User: What chemical problem does this site on a bacterial SIS domain-containing protein pose for a 78-residue minibinder?

Target: MGNGGSAATASHMANDFNKLTIVPGQPRFKAIALTDNVPLMTAWGNDTAYENIFVEQLLNFLEPGDVVIGISTSGNSPNVLKALQVAREHGAVTVGFTGRDGGQLKHLVDHCILVPSDHIGQQEDMHMVLDHVIATTLRHLIEQVDRTS

Starting binder: HLARVRQAKREAHAGLPQLERDISAFVLAQFGLPPSDEGLSPDQRRLAAEVREMVRVVVRVIRTHFDRRLARNYGIPP

Here is the predicted structure of the unmutated complex.
């Protein structure tokens, strides 16, 4: 989940975690981006507040042990922070992608990825680089499990 | 069957230090930095340290996803 360019990154991450991690004969990852259901985002934003557009979706899907990823270059986006706080309270593993400062988000999540750049464009570019590193590395690790057969 | 999955988990964890070095070299190159700190200015060394710390967190995230998948799919505790 994320806002603006980070919303696009979240949707891309869901694509990569669903597809790039496929190893034939192995169970698949199940990833959703809370940025993909535009009607639902606008419904919660219109009917309550913009800070609720992600947390309200989590309440439909969240299970203990799920991984919840928040993307905020500032680390201070209220809708991202609210959703990650609720995710942690429900026993999820929380991960943040931020810029150098990390804002409030770095104190909230189990793992915060701090990009050491002050330029938002460079931060967003690095978030995408790291998405691909994570997805491809996970696929390779899952392939090693298959090889032991 | 379960023993093979536990062994694969142990082998993956044993490989994480080398994986971290490989990812660090790749990510440092994205910042225009060499894999070694030799000959770097104080500012370049500070940036390289920040990149390496970021990569350490990335590797922890990878491990967490992998271990959680094994727990969900095979019942192996993290």
């Amino acid at each position: 989940m994320g806002n603006g360019g980070s919303a696009a990154t979240a949707s891309h991450m869901a694509n990569d975690f669903n597809k790039l991690t496929i190893v034939p004969g192995q169970p698949r990852f199940k990833a959703i981006a809370l940025t993909d259901n535009v009607p639902l985002m606008t419904a919660w934003g219109n009917d309550t507040a913009y800070e609720n557009i992600f947390v309200e979706q989590l309440l439909n899907f969240l299970e203990p042990g799920d991984v919840v990823i928040g993307i905020s270059t500032s680390g201070n986006s209220p809708n991202v922070l609210k959703a990650l706080q609720v995710a942690r309270e429900h026993g999820a593993v929380t991960v943040g992608f931020t810029g150098r400062d990390g804002g409030q988000l770095k104190h909230l999540v189990d793992h915060c990825i701090l990009v050491p750049s002050d330029h938002i464009g460079q931060q967003e570019d690095m978030h995408m680089v790291l998405d691909h590193v994570i997805a491809t590395t996970l696929r390779h690790l899952i392939e090693q499990v298959d090889r032991t057969s | 069957h379960l023993a093979r999955v536990r062994q694969a988990k142990r082998e993956a964890h044993a490989g994480l230090p080398q994986l971290e070095r490989d990812i660090s070299a790749f990510v440092l190159a994205q910042f225009g930095l060499p894999p070694s700190d030799e000959g770097l200015s104080p500012d370049q060394r500070r940036l390289a340290a920040e990149v390496r710390e970021m990569v350490r967190v990335v590797v922890r995230v990878i491990r967490t996803h992998f271990d959680r998948r094994l727990a969900r799919n095979y019942g192996i505790p993290p």

Expert: The binder has to cover a long, largely hydrophobic surface of helices and strands while accommodating charged side chains and exposed backbone in the bordering loops. Its first helix lies against target M126, V133 and T137, and its second runs from target P116 across I113 and I134 to the loop around P27. All structures and outcomes here are computed predictions, untested by experiment.

User: What does E to Q at position 50, in the second helix, do?

Expert: The mutant is predicted to bind worse. Binder E50 forms a salt bridge with target R100 and rests against target P116. Neutral glutamine keeps only the P116 contact, so losing the polar link to R100 is the likely cost. The starting binder remains the parent sequence, the one on which the next mutation is made.

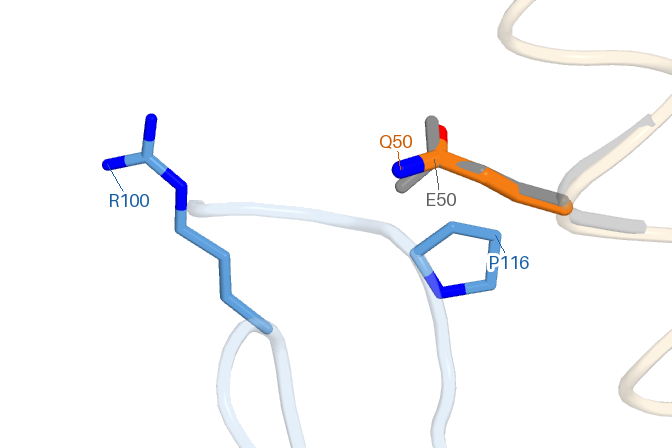
E to Q at position 50, with the old side chain in gray, the new one in orange, and target R100 and P116 in blue. Each close-up shows one of several predicted models, with close polar atoms joined by dashes; only those that persist from model to model count as bonds in the text.

User: And F to Y at position 66, farther along that helix?

Expert: Predicted affinity increases, and Y66 enters the parent sequence. Both rings lie against target L141 and V145. Tyrosine adds a hydroxyl, but no new hydrogen bond appears, so the contacts leave the gain unexplained.

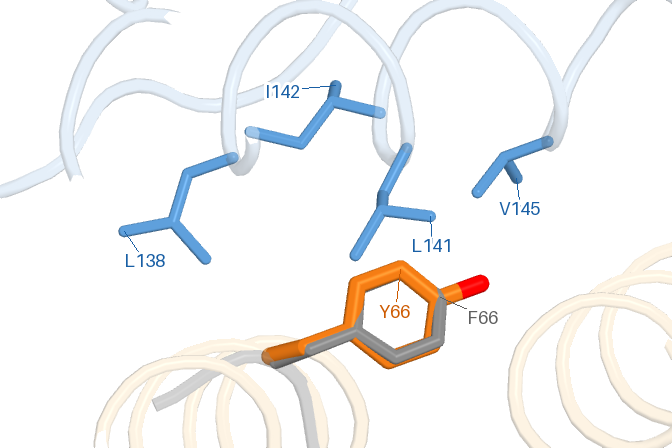
F to Y at position 66, with target L138, L141, I142 and V145.

User: What about F to L at position 31, in the first helix?

Expert: Predicted binding is about the same, so F31 stays. Its ring reaches target P116 and M126, whereas the smaller leucine only grazes M126. Binder Q30 also loses target M126 and binder M54 loses target P116, while binder H65 gains target F29. Some thinning of the packing here seems tolerable.

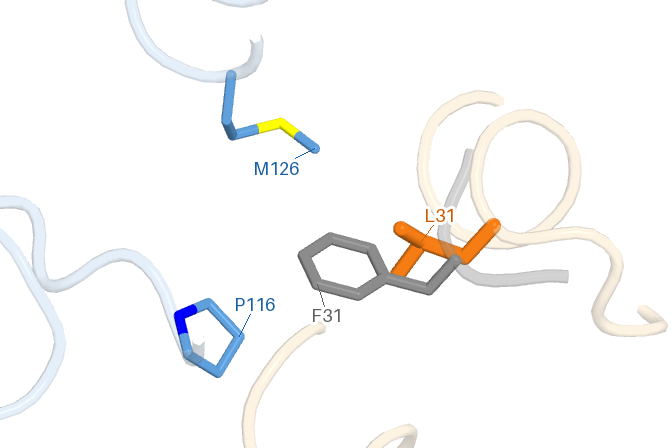
F to L at position 31, beside target P116 and M126.

User: How do M to I at position 54 and R to Q at position 72 fare together?

Expert: This mutant is predicted to bind far more weakly and is dropped. In the parent sequence, M54 extends from the second helix among target I113, L114, V115, P116, M126 and L130. Binder R72 forms a salt bridge with target D66 and a hydrogen bond to the backbone of target G65. The mutant cannot be placed reliably on the target. Branched isoleucine may fit poorly where flexible methionine sits, and glutamine lacks the charge, but the two effects cannot be separated.

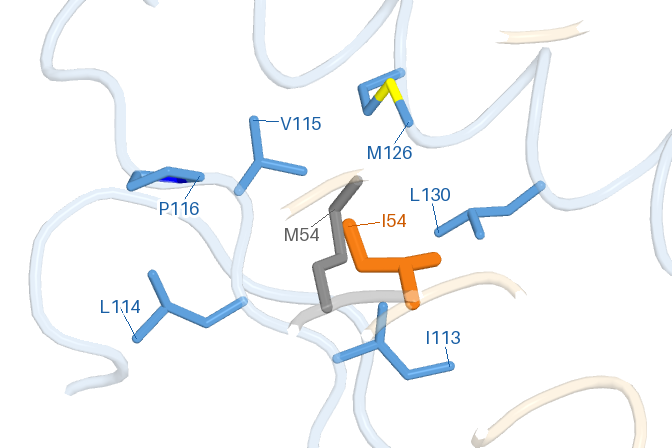
M to I at position 54, among target I113, L114, V115, P116, M126 and L130.

User: What happens with H to Y at position 65, in the second helix?

Expert: Predicted affinity hardly moves, and H65 is retained. Either ring sits against target F17, V67 and L138, although the mutant loses the contact between binder R60 and target H111. There appears to be room for the larger ring, with little to gain from it.

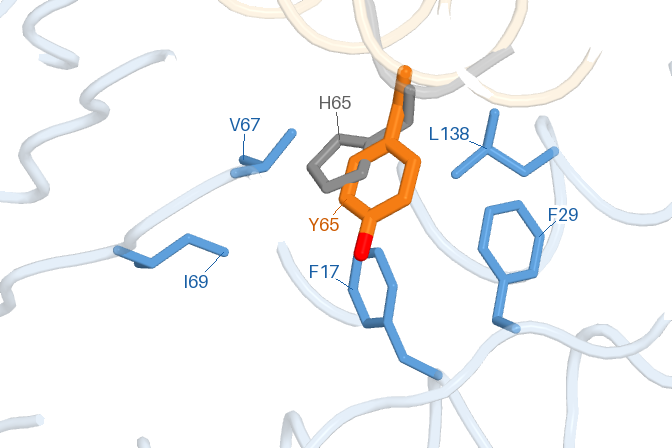
H to Y at position 65, with target F17, F29, V67, I69 and L138.

User: And L to Q at position 47, early in that helix?

Expert: The two perform alike in silico, so L47 stays. Leucine makes a nonpolar contact with target P116, while glutamine hydrogen-bonds to that residue's backbone. One interaction plausibly compensates for the other.

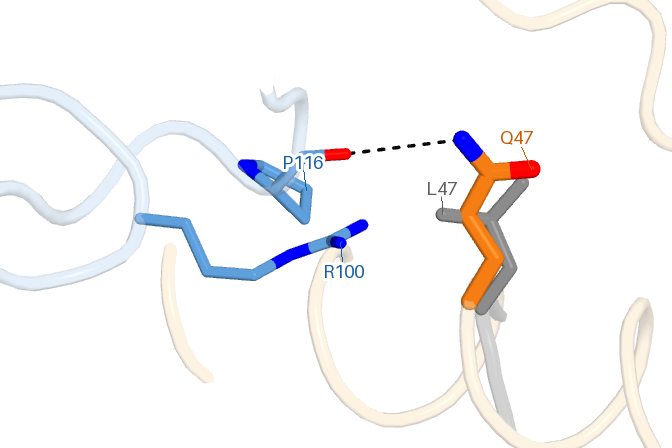
L to Q at position 47, near target R100 and P116.

User: What about V to H at position 61 with N to V at position 73?

Expert: Predicted affinity decreases sharply, and neither mutation is kept. On the binder's second helix, V61 nestles against target strand residues V95 and H111, and binder N73 touches target P27. No dependable bound arrangement emerges for the mutant. A larger, polar histidine may suit the strand surface poorly, though the change at 73 could also contribute.

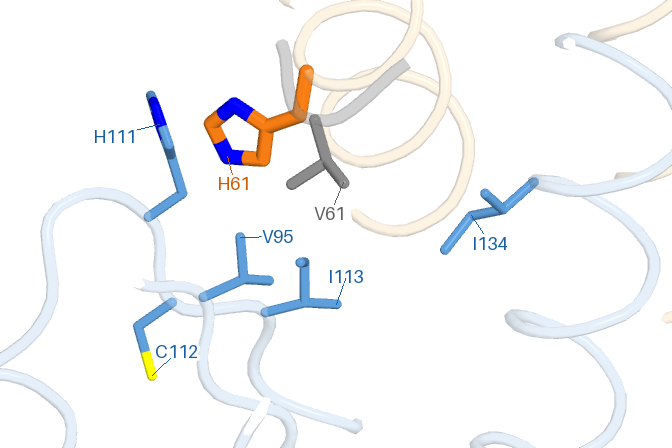
V to H at position 61, with target V95, H111, C112, I113 and I134.

User: What does A to F at position 8, in the first helix, do?

Expert: It leaves predicted binding essentially unchanged. Alanine already touches target V145 and T148, and phenylalanine reaches the same residues, so the extra hydrophobic bulk apparently adds little. The parent sequence keeps A8.

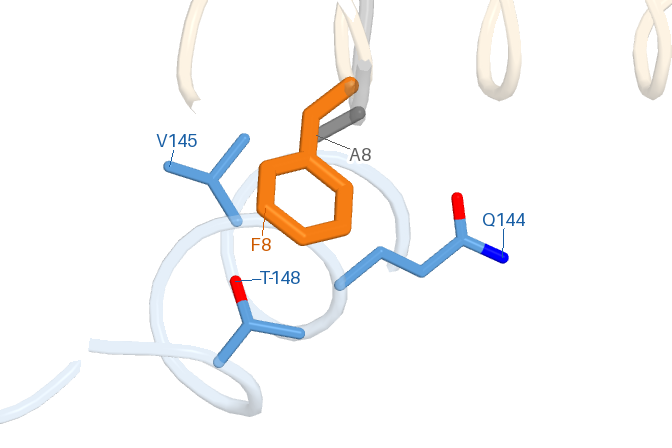
A to F at position 8, beside target Q144, V145 and T148.

User: And V to W at position 57, in the second helix?

Expert: The mutant is predicted to bind much worse, so V57 stays. Valine fits against target H111 and I113, whereas with tryptophan the binder's placement becomes uncertain. The large indole probably cannot fit between the binder's helix and the target's strand.

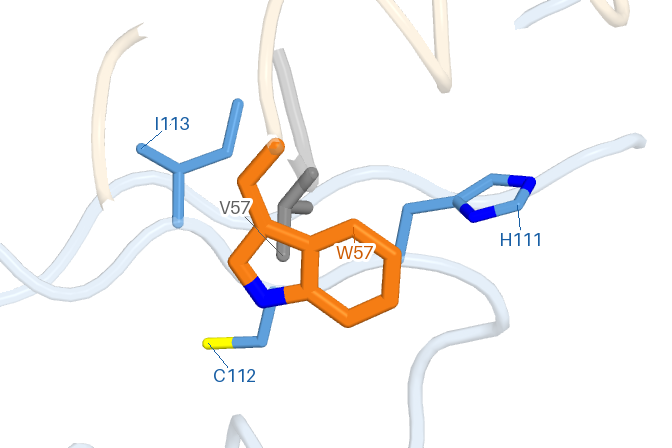
V to W at position 57, with target H111, C112 and I113.

User: How about V to L at position 51, in the same helix?

Expert: Predicted affinity holds level, and the mutation is left behind. Valine only brushes target P116, while the longer leucine settles against it. Binder F26 and Y74 gain target V129 and P27, respectively, but binder F31 and M54 lose target P116, and binder V27 loses target M126. The packing seems merely redistributed.

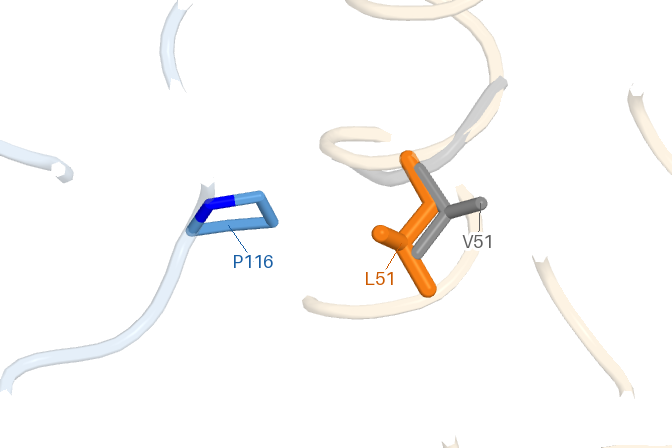
V to L at position 51, next to target P116.

User: What comes of R to Y at position 69, late in the second helix?

Expert: This mutant is predicted to bind more tightly and becomes the parent sequence. Tyrosine preserves arginine's hydrogen bond to the backbone of target P27 and its contacts with target F29 and I142, and it also lies against P27. Elsewhere, binder F26 gains target V129, and binder Y74 gains target P27 and V145. A ring tipped with a hydroxyl plausibly suits this nonpolar patch with its available backbone.

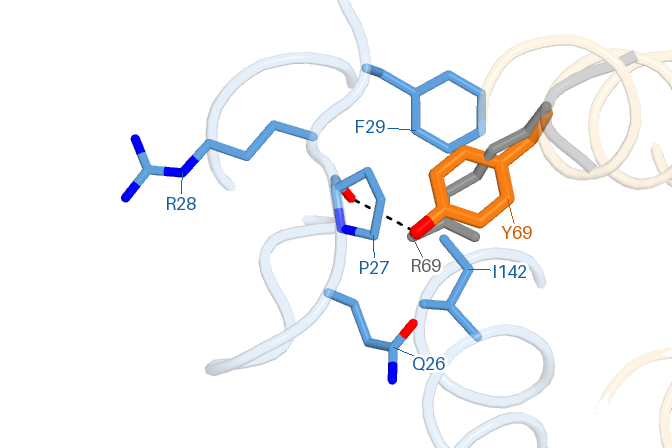
R to Y at position 69, with target Q26, P27, R28, F29 and I142.

User: What if F to L at position 31 is paired with V to I at position 58?

Expert: The pair underperforms by a wide margin in silico and is discarded. Binder L31 has no lasting target contact, binder Q30 loses target M126, and binder M54 loses target P116. On the second helix, I58 meets target I113, L130 and I134, just as valine does. Since L31 alone is tolerated in an earlier parent sequence, crowding by isoleucine's extra carbon is a reasonable suspicion, but the combination could be responsible.

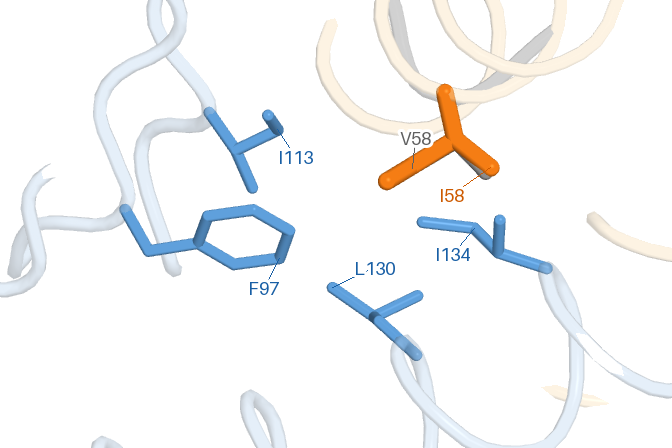
V to I at position 58, among target F97, I113, L130 and I134.

User: And V to A at position 27 with Y to F at position 66?

Expert: Predicted binding is comparable, so V27 and Y66 remain. In the first helix, alanine gives up valine's contact with target M126. Binder F66 keeps target L141 and V145 and adds I142, while binder V57 gains target C112 and binder M54 loses target P116. The mutations may offset each other, or the hydroxyl at 66 may matter less in this parent sequence.

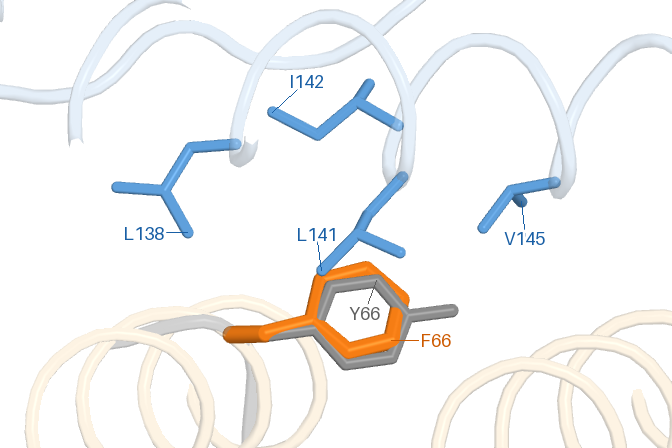
Y to F at position 66, with target L138, L141, I142 and V145.

User: What does I to F at position 62, in the second helix, do?

Expert: Predicted affinity decreases greatly, and I62 stays. Isoleucine rests on target I134 and T137, while phenylalanine reaches L138 and L141 as well. Touching more residues need not mean fitting better: the rigid ring may disturb how the binder's helix seats against the target's.

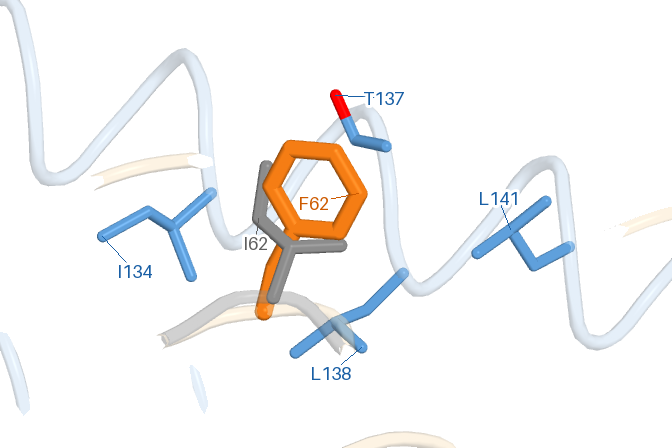
I to F at position 62, beside target I134, T137, L138 and L141.

User: How about R to S at position 4 with E to R at position 50?

Expert: The mutant roughly matches the parent sequence in silico and is not adopted. In the binder's opening loop, R4 leans on target T148, whereas S4 makes a backbone hydrogen bond to it. Binder R50 keeps target P116 and replaces the salt bridge with a hydrogen bond to the backbone of target R100. Binder V57 gains target C112, and binder R60 loses target H111. Unlike glutamine, arginine retains a polar link to R100, which may suffice, though S4 could be masking a cost.

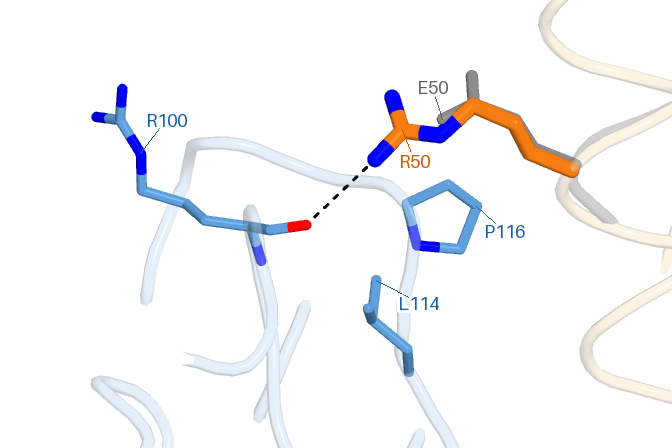
E to R at position 50, with target R100, L114 and P116.

User: What about A to R at position 29, in the first helix?

Expert: Predicted affinity is much the same. Neither side chain engages the target consistently, so the added charge probably faces solvent. A29 stays.

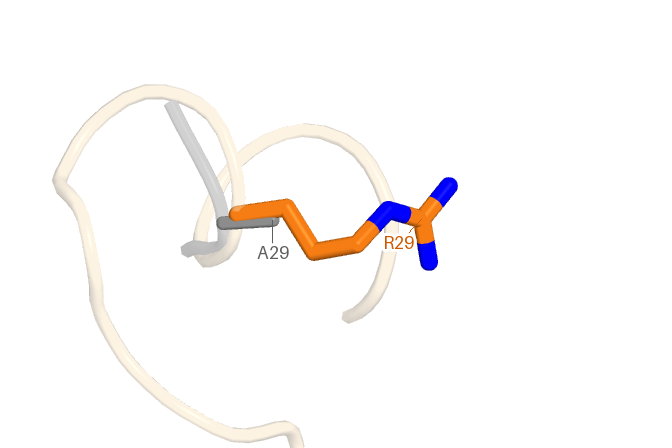
A to R at position 29, with no target residue close enough to draw.

User: And A to H at position 71, in the second helix?

Expert: The mutant is predicted to bind about equally well, and A71 is kept. Although nearby binder residues reach the target, neither alanine nor histidine finds a stable partner from this position.

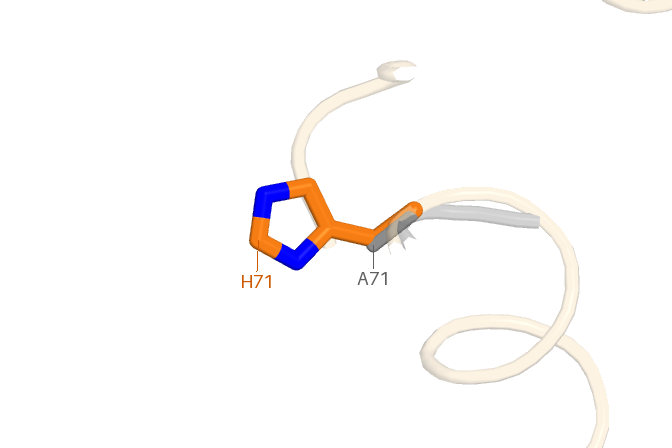
A to H at position 71, with no target residue within drawing range.

User: What happens with A to R at position 25, in the first helix?

Expert: There is no appreciable change in predicted binding, so A25 remains. Alanine has no persistent target contact, and even arginine's long reach creates none.

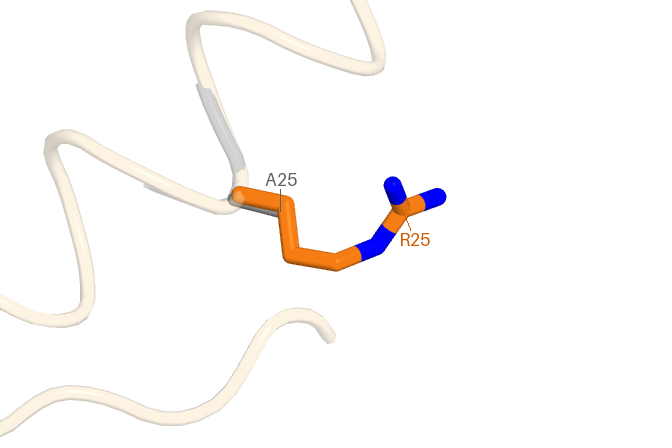
A to R at position 25, with no target residue near enough to show.

User: How do V to P at position 5 and P to I at position 78 fare?

Expert: The mutant is predicted to bind better, and both mutations are kept. At the start of the first helix, P5 touches target V145 as valine does. Position 78, at the binder's tail, makes no sustained contact with either side chain. The new interactions arise in the opening loop, where binder L2 meets target Q144 and binder A3 forms backbone-to-backbone hydrogen bonds with target Q144 and D146. Proline's restricted backbone may help position that loop, but neither mutation is examined alone.

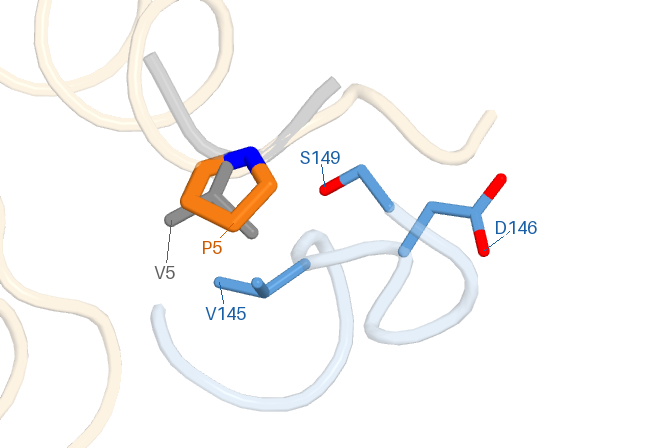
V to P at position 5, near target V145, D146 and S149.

User: Which design comes out best overall?

Expert: The binder carrying P5, Y66, Y69 and I78, which is predicted to bind far better than the starting one and has a confidently modelled interface.

Final binder: HLARPRQAKREAHAGLPQLERDISAFVLAQFGLPPSDEGLSPDQRRLAAEVREMVRVVVRVIRTHYDRYLARNYGIPI

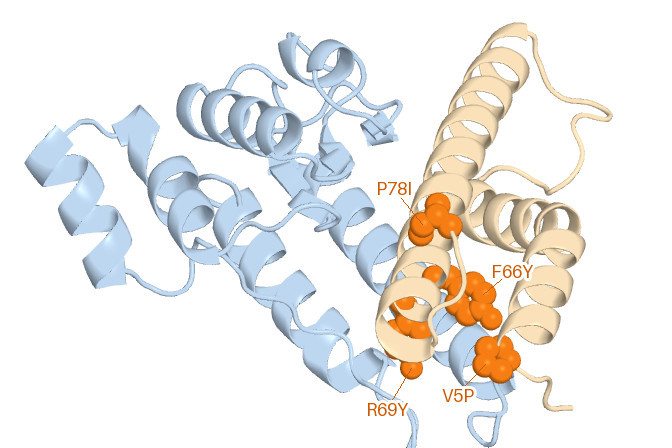
The whole final complex, with the target in pale blue, the binder in pale orange and side chains that differ from the start as orange spheres.

User: What does this target want from a binder?

Expert: The predictions favor a closely fitted hydrophobic face on the second helix. That means flexible M54 among the target residues around P116 and M126, and compact V57, V58, V61 and I62 against the target's strands and adjoining helix. Binder L19, I23, F26, V27 and F31 extend this face from the first helix, and position 65 accepts either histidine or tyrosine.

At the edges, they favor a polar link from binder position 50 to target R100, tyrosine at 69 to combine packing with a hydrogen bond at target P27, and an aromatic ring at 66 against target L141, where tyrosine's advantage may depend on context. Backbone pairing with target Q144 and D146, seen with binder P5 and I78 together, also accompanies higher predicted affinity.

The predictions mainly argue against extra bulk in the center, most clearly tryptophan at 57 and phenylalanine at 62. Binder I54, I58 and H61 are also suspect, though each appears only alongside another mutation. Glutamine at 50 lowers predicted affinity, and the substitutions at 25, 29 and 71, away from the contact surface, offer no predicted gain.